# Changing a minibinder against a Nudix hydrolase domain

The target is a Nudix hydrolase domain-containing protein from Bacilli.

Target sequence: MFEKFDLLKHFGVYGVAIDNEKLLVIEKNSGPYQNRYDLPGGSQEVGESMVDTLEREVLEETGFTVLASTNNRLYSAWIYENDRRVVGHHIFNLFDVKLNSVAKKLPQIVADGKNDSDRAVWKSIKNLSVENSSPLVLKVIAEINNYPHVDKAEIYRDWKVNYGSKNYPKPLV

Starting binder: MSREIREFIDDLLERARRKLEKALENGELNERGIDRILREARREFEEVAGHLSDFFDLWWYVRDVIWDMIDELLERARR

Predicted structure:
């Protein structure tokens, strides 16, 4: 089975900020979660602690400064895109974050003209679902709703990537 | 991402397109041929960009473009 699938493993650090029943999310423009809401965060640079990564990625993607981080926890998901014979093993480290919302520094255009994430937005949690959200966001929803087996790694056996219009492909970041 | 990586991706995609077209001409644009071309492209890309923290998203993008090429070529071949 795995001999026929391209296997990718990924680790990232992500922030969970909730305010008035809204979750801070970003719109992804590439990867398996393109055209879905995802959590702000990403991969470590060389030499970074997890909190260093968290603070850098949240600032870069949202413009908010992380004032505090707590409740460190680690989850994973398997994301099978069967039609294209690829599986992602995404390991994601979540932190609850307190933000300095008055210190917004989000640029409209990143240097070199593109970025690897879309606009940050506060999205009502009740409007987040598997159709518009990443496995990371869905895990946060599971935590909030006290679903059983939150610690279980999710296996998305037939993940459908939300490819946009073929006339308007997402650019490289 | 640096201009050098973007230029490498463009070159990689161009070479992949040519390999796919040749495979189609030779009757080899099938599961085994596609697998070989994708594995070769991954190997080349990892050698240059495998150290990048965003390798996961970049390789997924490159794969998406290559699969779009495969789909287009197979659609043309049906008619």
């Amino acid at each position: 089975m795995f001999e026929k699938f391209d296997l990718l493993k990924h680790f990232g650090v992500y922030g969970v900020a909730i305010d008035n029943e809204k979750l801070l999310v970003i719109e992804k423009n590439s990867g398996p979660y393109q055209n879905r809401y995802d959590l702000p965060g990403g991969s470590q640079e060389v030499g970074e602690s997890m909190v260093d990564t968290l603070e850098r990625e949240v600032l870069e993607e949202t413009g908010f400064t992380v004032l505090a981080s707590t409740n460190n926890r680690l989850y994973s998901a398997w994301i099978y895109e069967n039609d294209r014979r690829v599986v992602g093993h995404h390991i994601f480290n979540l932190f609850d974050v307190k933000l300095n919302s008055v210190a917004k520094k989000l640029p409209q255009i990143v240097a070199d003209g593109k970025n690897d994430s879309d606009r940050a937005v506060w999205k009502s949690i009740k409007n987040l679902s598997v159709e518009n959200s990443s496995p990371l966001v869905l895990k946060v929803i599971a935590e909030i709703n006290n679903y059983p087996h939150v610690d279980k790694a999710e296996i998305y056996r037939d993940w459908k990537v939300n490819y946009g219009s073929k006339n308007y492909p997402k650019p490289l970041v | 991402m640096s201009r050098e990586i973007r230029e490498f991706i463009d070159d990689l995609l161009e070479r992949a397109r040519r390999k796919l077209e040749k495979a189609l001409e030779n009757g080899e644009l099938n599961e085994r041929g596609i697998d070989r071309i994708l594995r070769e492209a991954r190997r080349e890309f990892e050698e240059v960009a495998g150290h990048l923290s965003d390798f996961f998203d970049l390789w997924w993008y490159v794969r998406d473009v290559i699969w779009d090429m495969i789909d287009e070529l197979l659609e043309r071949a049906r008619r």

All structures and binding effects here are computed predictions, not measurements.

## Mutant 1

Problem: In which direction does the binder change Leu58Val shift affinity?

Solution: Neither; predicted affinity is about the same. Leu58, in binder helix 3, only grazes target Leu172, and valine makes no lasting contact, so little seems to be lost. The starting design remains the incumbent, the best so far, on which the next mutant is built.

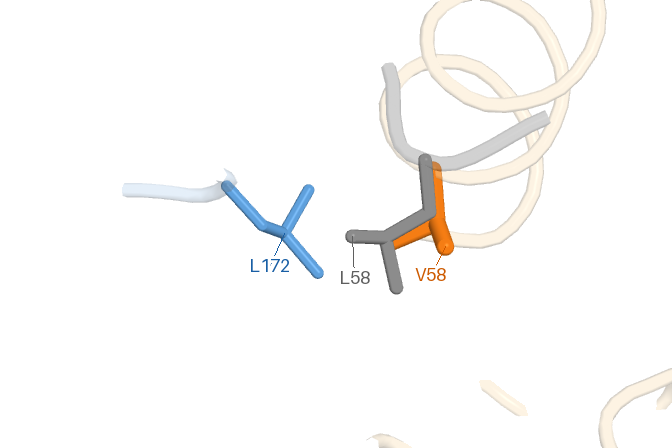
Leu58Val near target Leu172, with the old side chain gray, the new one orange and target residues blue. The close-ups each come from a single predicted structure, whose polar contacts are dashed; only those that persist from model to model count as bonds in the text.

## Mutant 2

Problem: Is Ser53Gly worse at binding than the incumbent?

Solution: No, it is predicted to be better. Either residue in this binder loop hydrogen-bonds through its backbone to target Ser43, so the contacts do not explain the gain. Glycine's backbone freedom may suit the loop. Gly53 is carried forward.

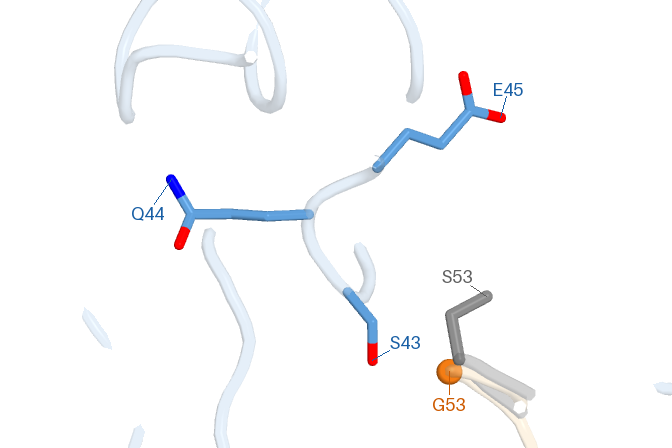
Ser53Gly with target Ser43, Gln44 and Glu45.

## Mutant 3

Problem: How would Leu58Arg alter the interaction?

Solution: It is predicted to weaken it. The incumbent's Leu58 has no persistent contact, and arginine merely brushes target Gly113 and Leu172. Binder Arg63 gains a hydrogen bond to the backbone of target Arg85, so the contacts offer no clear cause. Leu58 stays.

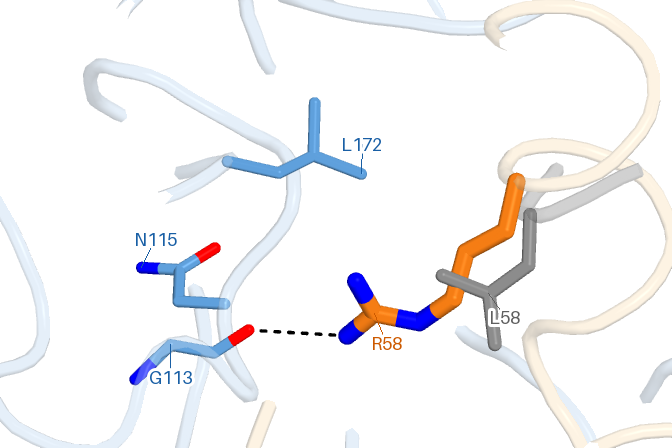
Leu58Arg with target Gly113, Asn115 and Leu172.

## Mutant 4

Problem: Which way do Tyr61Asp and Arg63Leu together move affinity?

Solution: Upward; predicted affinity rises. In helix 3, Tyr61 only skimmed target Lys170 and Pro171, whereas Asp61 rests against target Ser30 and hydrogen-bonds to Gln34 and the Gly31 backbone. Leu63 keeps arginine's packing against target Val86 but gives up its salt bridge to Asp6 and hydrogen bond to the Arg84 backbone. Elsewhere, binder Glu31 gains a salt bridge to target Lys4.

A short hydrogen-bond acceptor plausibly suits the polar target loop around Ser30, though neither change can be credited alone. Both enter the incumbent.

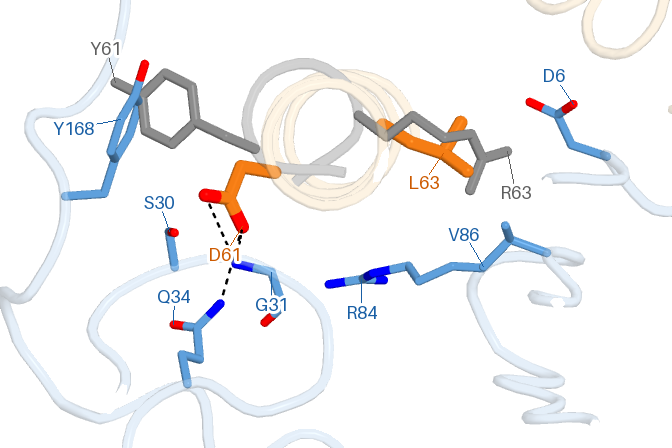
Tyr61Asp and Arg63Leu with target Asp6, Ser30, Gly31, Gln34, Arg84 and Val86.

## Mutant 5

Problem: Does Leu13Ile with Glu72Thr bind worse than the incumbent?

Solution: Yes, far worse by prediction. Neither position 13 (helix 1) nor 72 (helix 3) steadily touches the target, before or after. Yet binder Glu31 loses its salt bridge to target Lys4, and binder Phe55 its packing against target Leu8. The effect may be indirect, as β-branched residues tend to suit helices less well. Neither change is kept.

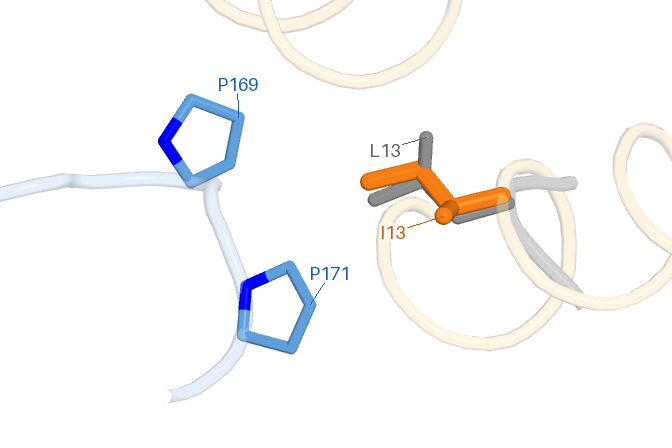
Leu13Ile with target Pro169 and Pro171.

## Mutant 6

Problem: What would Lys19Arg with Asp64Gly do to the interaction?

Solution: Likely nothing; computed binding is about equal. Position 19, in helix 1, has no stable target contact either way. In helix 3, Asp64 formed a salt bridge with target Arg84 and lay against Tyr163, while glycine scarcely reaches Arg84. That bridge therefore seems dispensable. The incumbent stands.

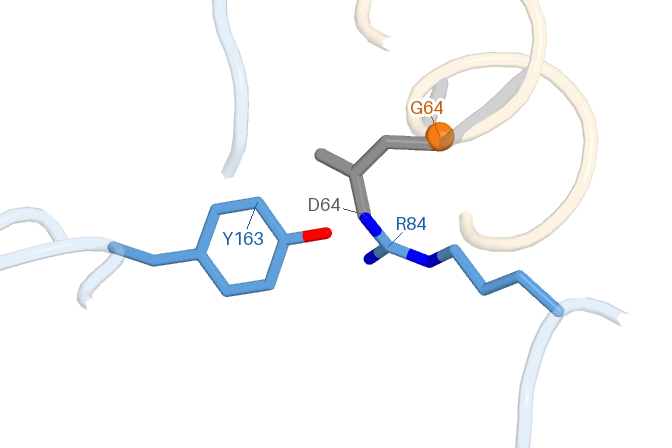
Asp64Gly with target Arg84 and Tyr163.

## Mutant 7

Problem: In which direction do Trp59Gln and Asp61Leu shift affinity?

Solution: Downward; predicted affinity drops steeply. In helix 3, Gln59 still meets target Leu8 but lacks tryptophan's hydrogen bond and packing with Asp6. Leu61, whose side chain cannot hydrogen-bond, leaves the target's Ser30 loop for Tyr168 and Pro169. Either loss could be responsible, and both changes are dropped.

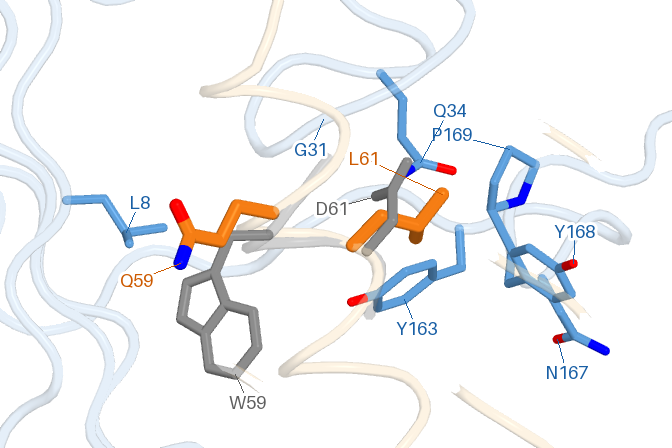
Trp59Gln and Asp61Leu with target Leu8, Gly31, Gln34, Tyr168 and Pro169.

## Mutant 8

Problem: Is Glu31Trp with Trp67Lys a worse binder than the incumbent?

Solution: Yes, it is predicted to be far worse. No reliable pose emerges, so the new contacts are unknown. Glu31 (helix 2) had salt bridges to target Lys4 and Arg85. Trp67 (helix 3) lay against target Arg84 and Arg85 and hydrogen-bonded to the Arg84 backbone. Removing an acid and adding a base probably suits this positive patch poorly. The incumbent stays.

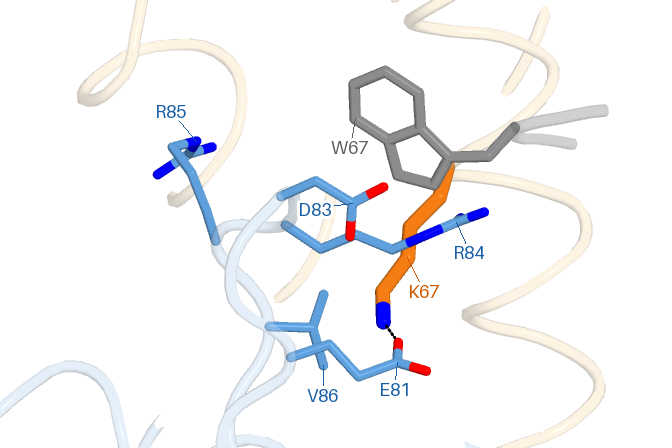
Trp67Lys with target Glu81, Asp83, Arg84, Arg85 and Val86.

## Mutant 9

Problem: How would Asp61Trp affect the interaction?

Solution: It is expected to weaken it greatly. Tryptophan leans on target Pro169, abandoning aspartate's contacts with Ser30, Gly31 and Gln34. This lone change suggests that a compact polar fit matters more here than hydrophobic bulk. Asp61 is retained.

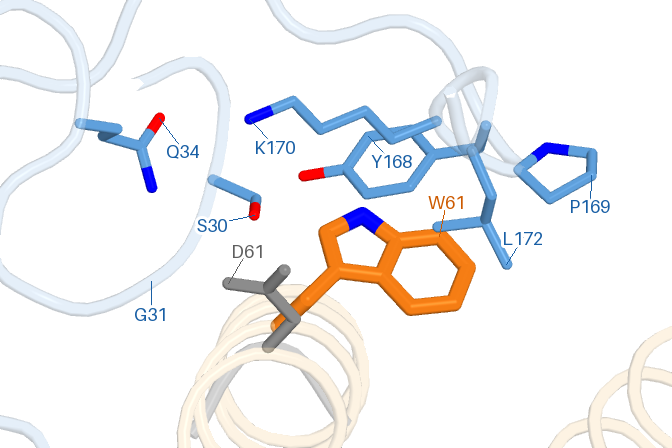
Asp61Trp with target Ser30, Gly31, Gln34 and Pro169.

## Mutant 10

Problem: Which way does affinity move with Arg17Thr and Phe56Asn?

Solution: Downward; computed affinity falls sharply, and the binder cannot be placed with confidence. Arg17, in helix 1, had no regular target contact. Phe56, in helix 3, nestled among target Leu8, His10, Pro32 and Gly88. Small, polar asparagine probably cannot fill that pocket, although Thr17 may also contribute. Both are discarded.

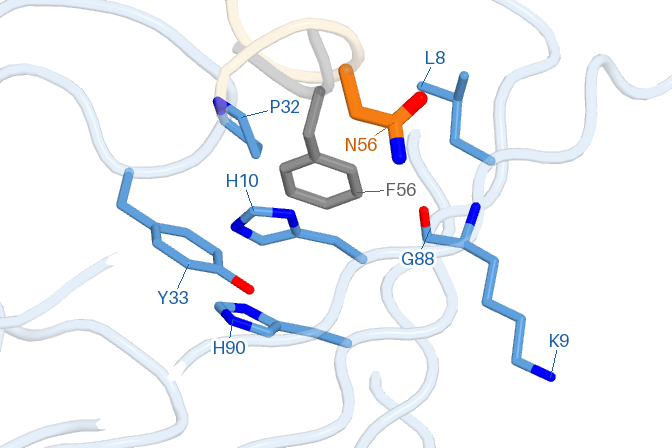
Phe56Asn laid onto the earlier design's pose, with target Leu8, His10, Pro32 and Gly88.

## Mutant 11

Problem: Does Glu31Gln with Trp59Tyr bind worse than the incumbent?

Solution: Yes, modelled binding is far worse. Neutral Gln31 trades the salt bridges to target Lys4 and Arg85 for a hydrogen bond to the Phe2 backbone. Tyr59 keeps target Leu8 but loses Asp6, as glutamine did. The charge at 31, the indole at 59, or both seem to matter. Neither change is adopted.

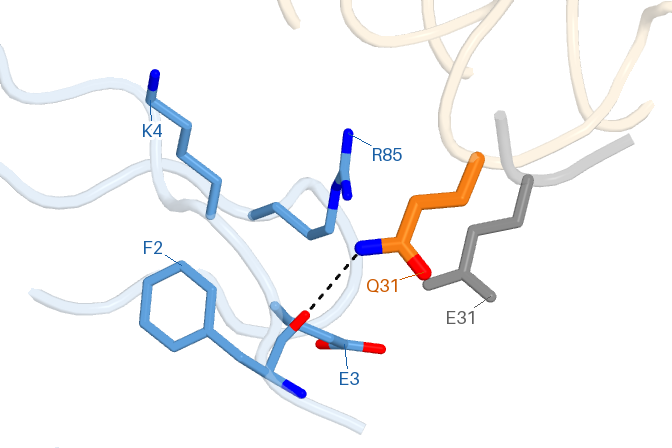
Glu31Gln with target Phe2, Glu3, Lys4 and Arg85.

## Mutant 12

Problem: How would Asp61Gly with Leu63Phe alter the interaction?

Solution: It is predicted to weaken it severely, leaving no trustworthy pose. Glycine removes the side chain that bonded to target Gly31 and Gln34, and phenylalanine may crowd target Val86 where leucine fitted. The effects cannot be separated, and the incumbent holds.

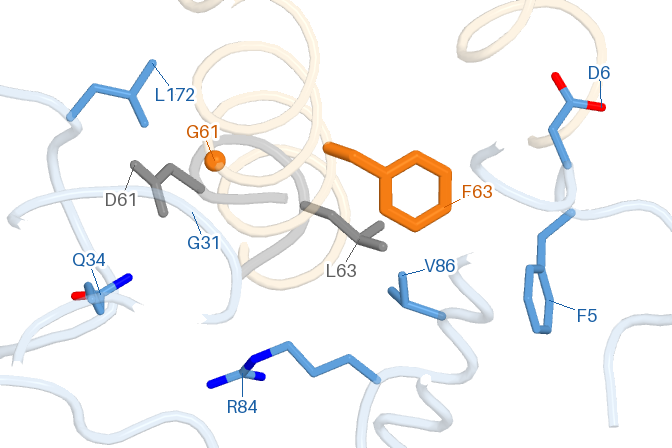
Asp61Gly and Leu63Phe with target Asp6, Gly31, Gln34 and Val86.

## Mutant 13

Problem: In which direction do Phe56Tyr and Asp64Ser shift affinity?

Solution: Upward; modelled affinity rises. Tyr56 preserves phenylalanine's pocket contacts and adds packing and a hydrogen bond with target Tyr33. Ser64 still lies against target Tyr163 and replaces the Arg84 salt bridge with hydrogen bonds to Arg84 and Tyr163. Either new hydroxyl could explain the gain. Both changes join the incumbent.

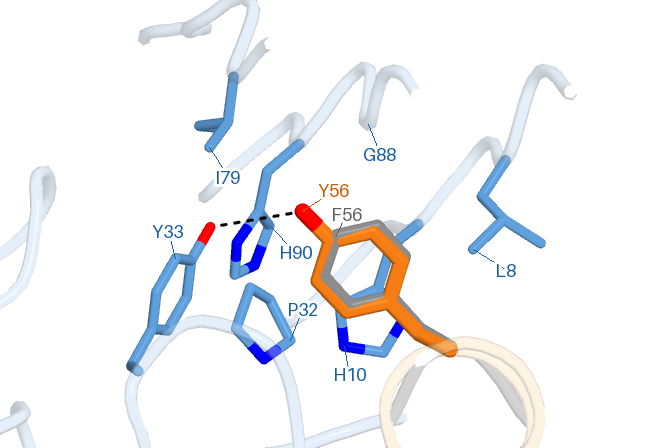
Phe56Tyr with target Leu8, His10, Pro32, Tyr33 and Gly88.

## Mutant 14

Problem: Is Tyr56Met worse at binding than the incumbent?

Solution: Yes, it is predicted to be worse. Methionine reaches target Leu8 and His10 but loses Pro32, Tyr33 and Gly88. A flexible hydrophobic chain apparently fills this pocket less well than a ring bearing a hydroxyl. Tyr56 stays.

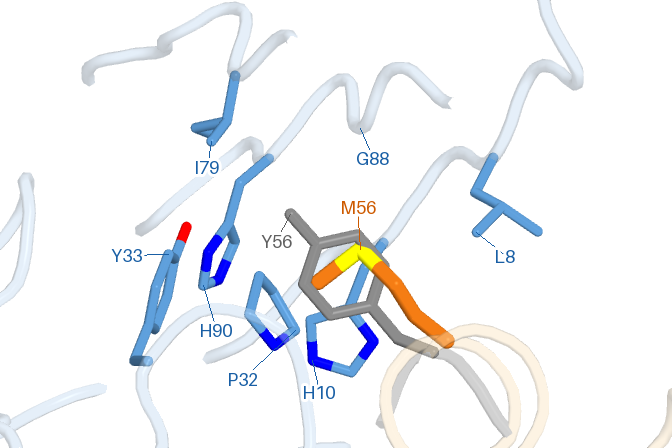
Tyr56Met with target Leu8, His10, Pro32, Tyr33 and Gly88.

## Mutant 15

Problem: What would Glu31Lys with Trp60Phe do to the interaction?

Solution: It is expected to weaken it greatly, and no dependable pose is found. Lys31 reverses the charge that paired with target Lys4 and Arg85. Trp60, in helix 3, touched target Leu8, Pro32, Ile79, Glu81 and Val86 through Gly88, hydrogen-bonding to Glu81. Phenylalanine is smaller and lacks that donor. Repulsion, lost packing or both may be responsible. Neither change is kept.

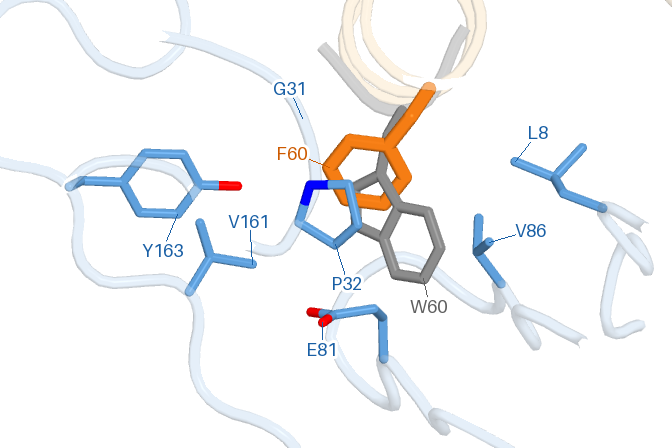
Trp60Phe with target Leu8, Pro32, Glu81 and Val86.

## Mutant 16

Problem: Which way does Leu38Ala move affinity?

Solution: Downward; predicted affinity drops. Leu38, in helix 2, has only glancing contact with target Arg85. Alanine makes no steady contact, and the binder shifts on the target. Leucine may help brace the binder's helices, and it is retained.

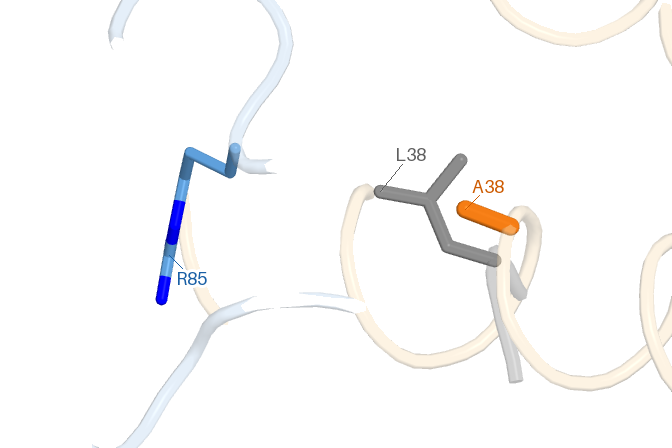
Leu38Ala with target Arg85.

## Mutant 17

Problem: Does Glu31Tyr with Arg42Phe bind worse than the incumbent?

Solution: Yes, computed binding is far worse. Helix 2 loses Glu31's salt bridges to target Lys4 and Arg85, along with Arg42's salt bridge to target Asp6 and hydrogen bond to the Leu7 backbone. The binder adopts a different pose, with Tyr31 against target Met50, Asn72 and Phe95, and binder Phe42 against target Val46. The lost charges may have helped set its orientation. The incumbent stands.

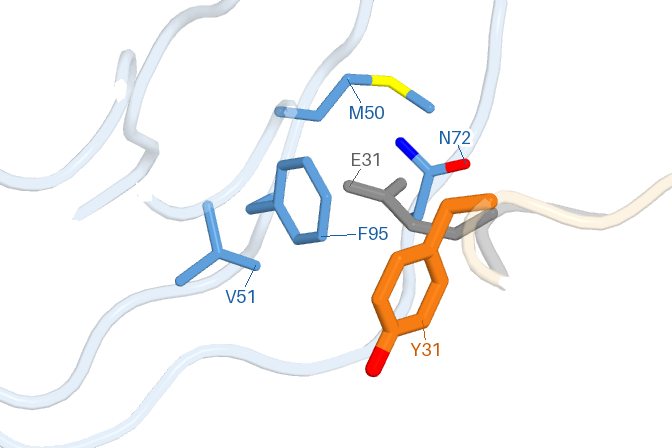
Glu31Tyr with target Met50, Asn72 and Phe95, the old binder laid onto the new pose.

## Mutant 18

Problem: How would Asp54Lys with Asp57Asn affect the interaction?

Solution: It is predicted to weaken it greatly. Binder loop residue Asp54 had no lasting contact, while Asp57, in helix 3, formed a salt bridge with target Lys28 and touched Ser30 and Gly31. The binder now sits differently: Lys54 pairs with target Glu45, and Asn57 meets target His10, Phe11 and Ser43. These contacts apparently cannot make up for the old arrangement. Both changes are dropped.

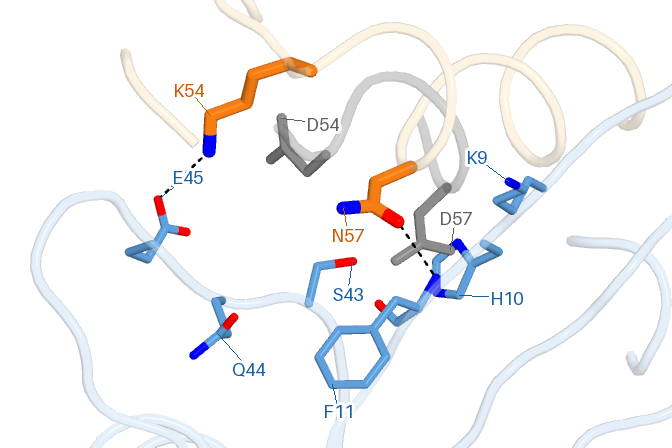
Asp54Lys and Asp57Asn with target His10, Phe11, Ser43 and Glu45, the old binder laid onto the new pose.

## What the target wants from a binder

The best design is mutant 13, carrying Ser53Gly, Phe56Tyr, Tyr61Asp, Arg63Leu and Asp64Ser. It is predicted to bind far better than the start, with a confidently modelled interface.

Final binder: MSREIREFIDDLLERARRKLEKALENGELNERGIDRILREARREFEEVAGHLGDFYDLWWDVLSVIWDMIDELLERARR

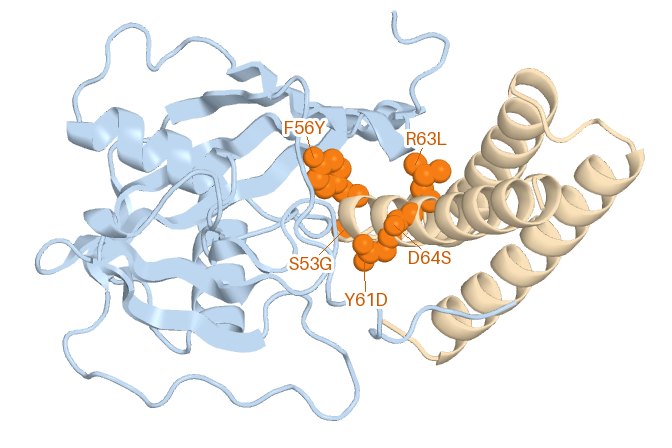
The final complex, with the target pale blue, the binder pale orange and side chains that differ from the start as orange spheres.

The predictions favor an aromatic core on binder helix 3: Tyr56 in the pocket beside target Tyr33, Trp59 across target Asp6 and Leu8, and Trp60 against the target's strands. Binder Phe55, Leu63 and Trp67 extend this packing to target Leu8, Val86 and Arg84, respectively.

Around that core, they favor small residues: glycine at binder position 53, aspartate at 61 for the target's Ser30 loop, and serine at 64, whose benefit appears only alongside Tyr56. Complementary charges complete the interface, with binder Glu31 facing target Lys4 and Arg85, and binder Arg42, Asp57 and Asp68 facing target Asp6, Lys28 and Arg84, respectively.

The predictions disfavor hydrophobic bulk at binder position 61, loss of the ring at 56, arginine at 58 and alanine at 38. They also argue against replacing the interface tryptophans or removing the charges at 31, 42 and 57, although that evidence comes from paired changes. Even positions without target contacts, such as 13 and 72, call for care.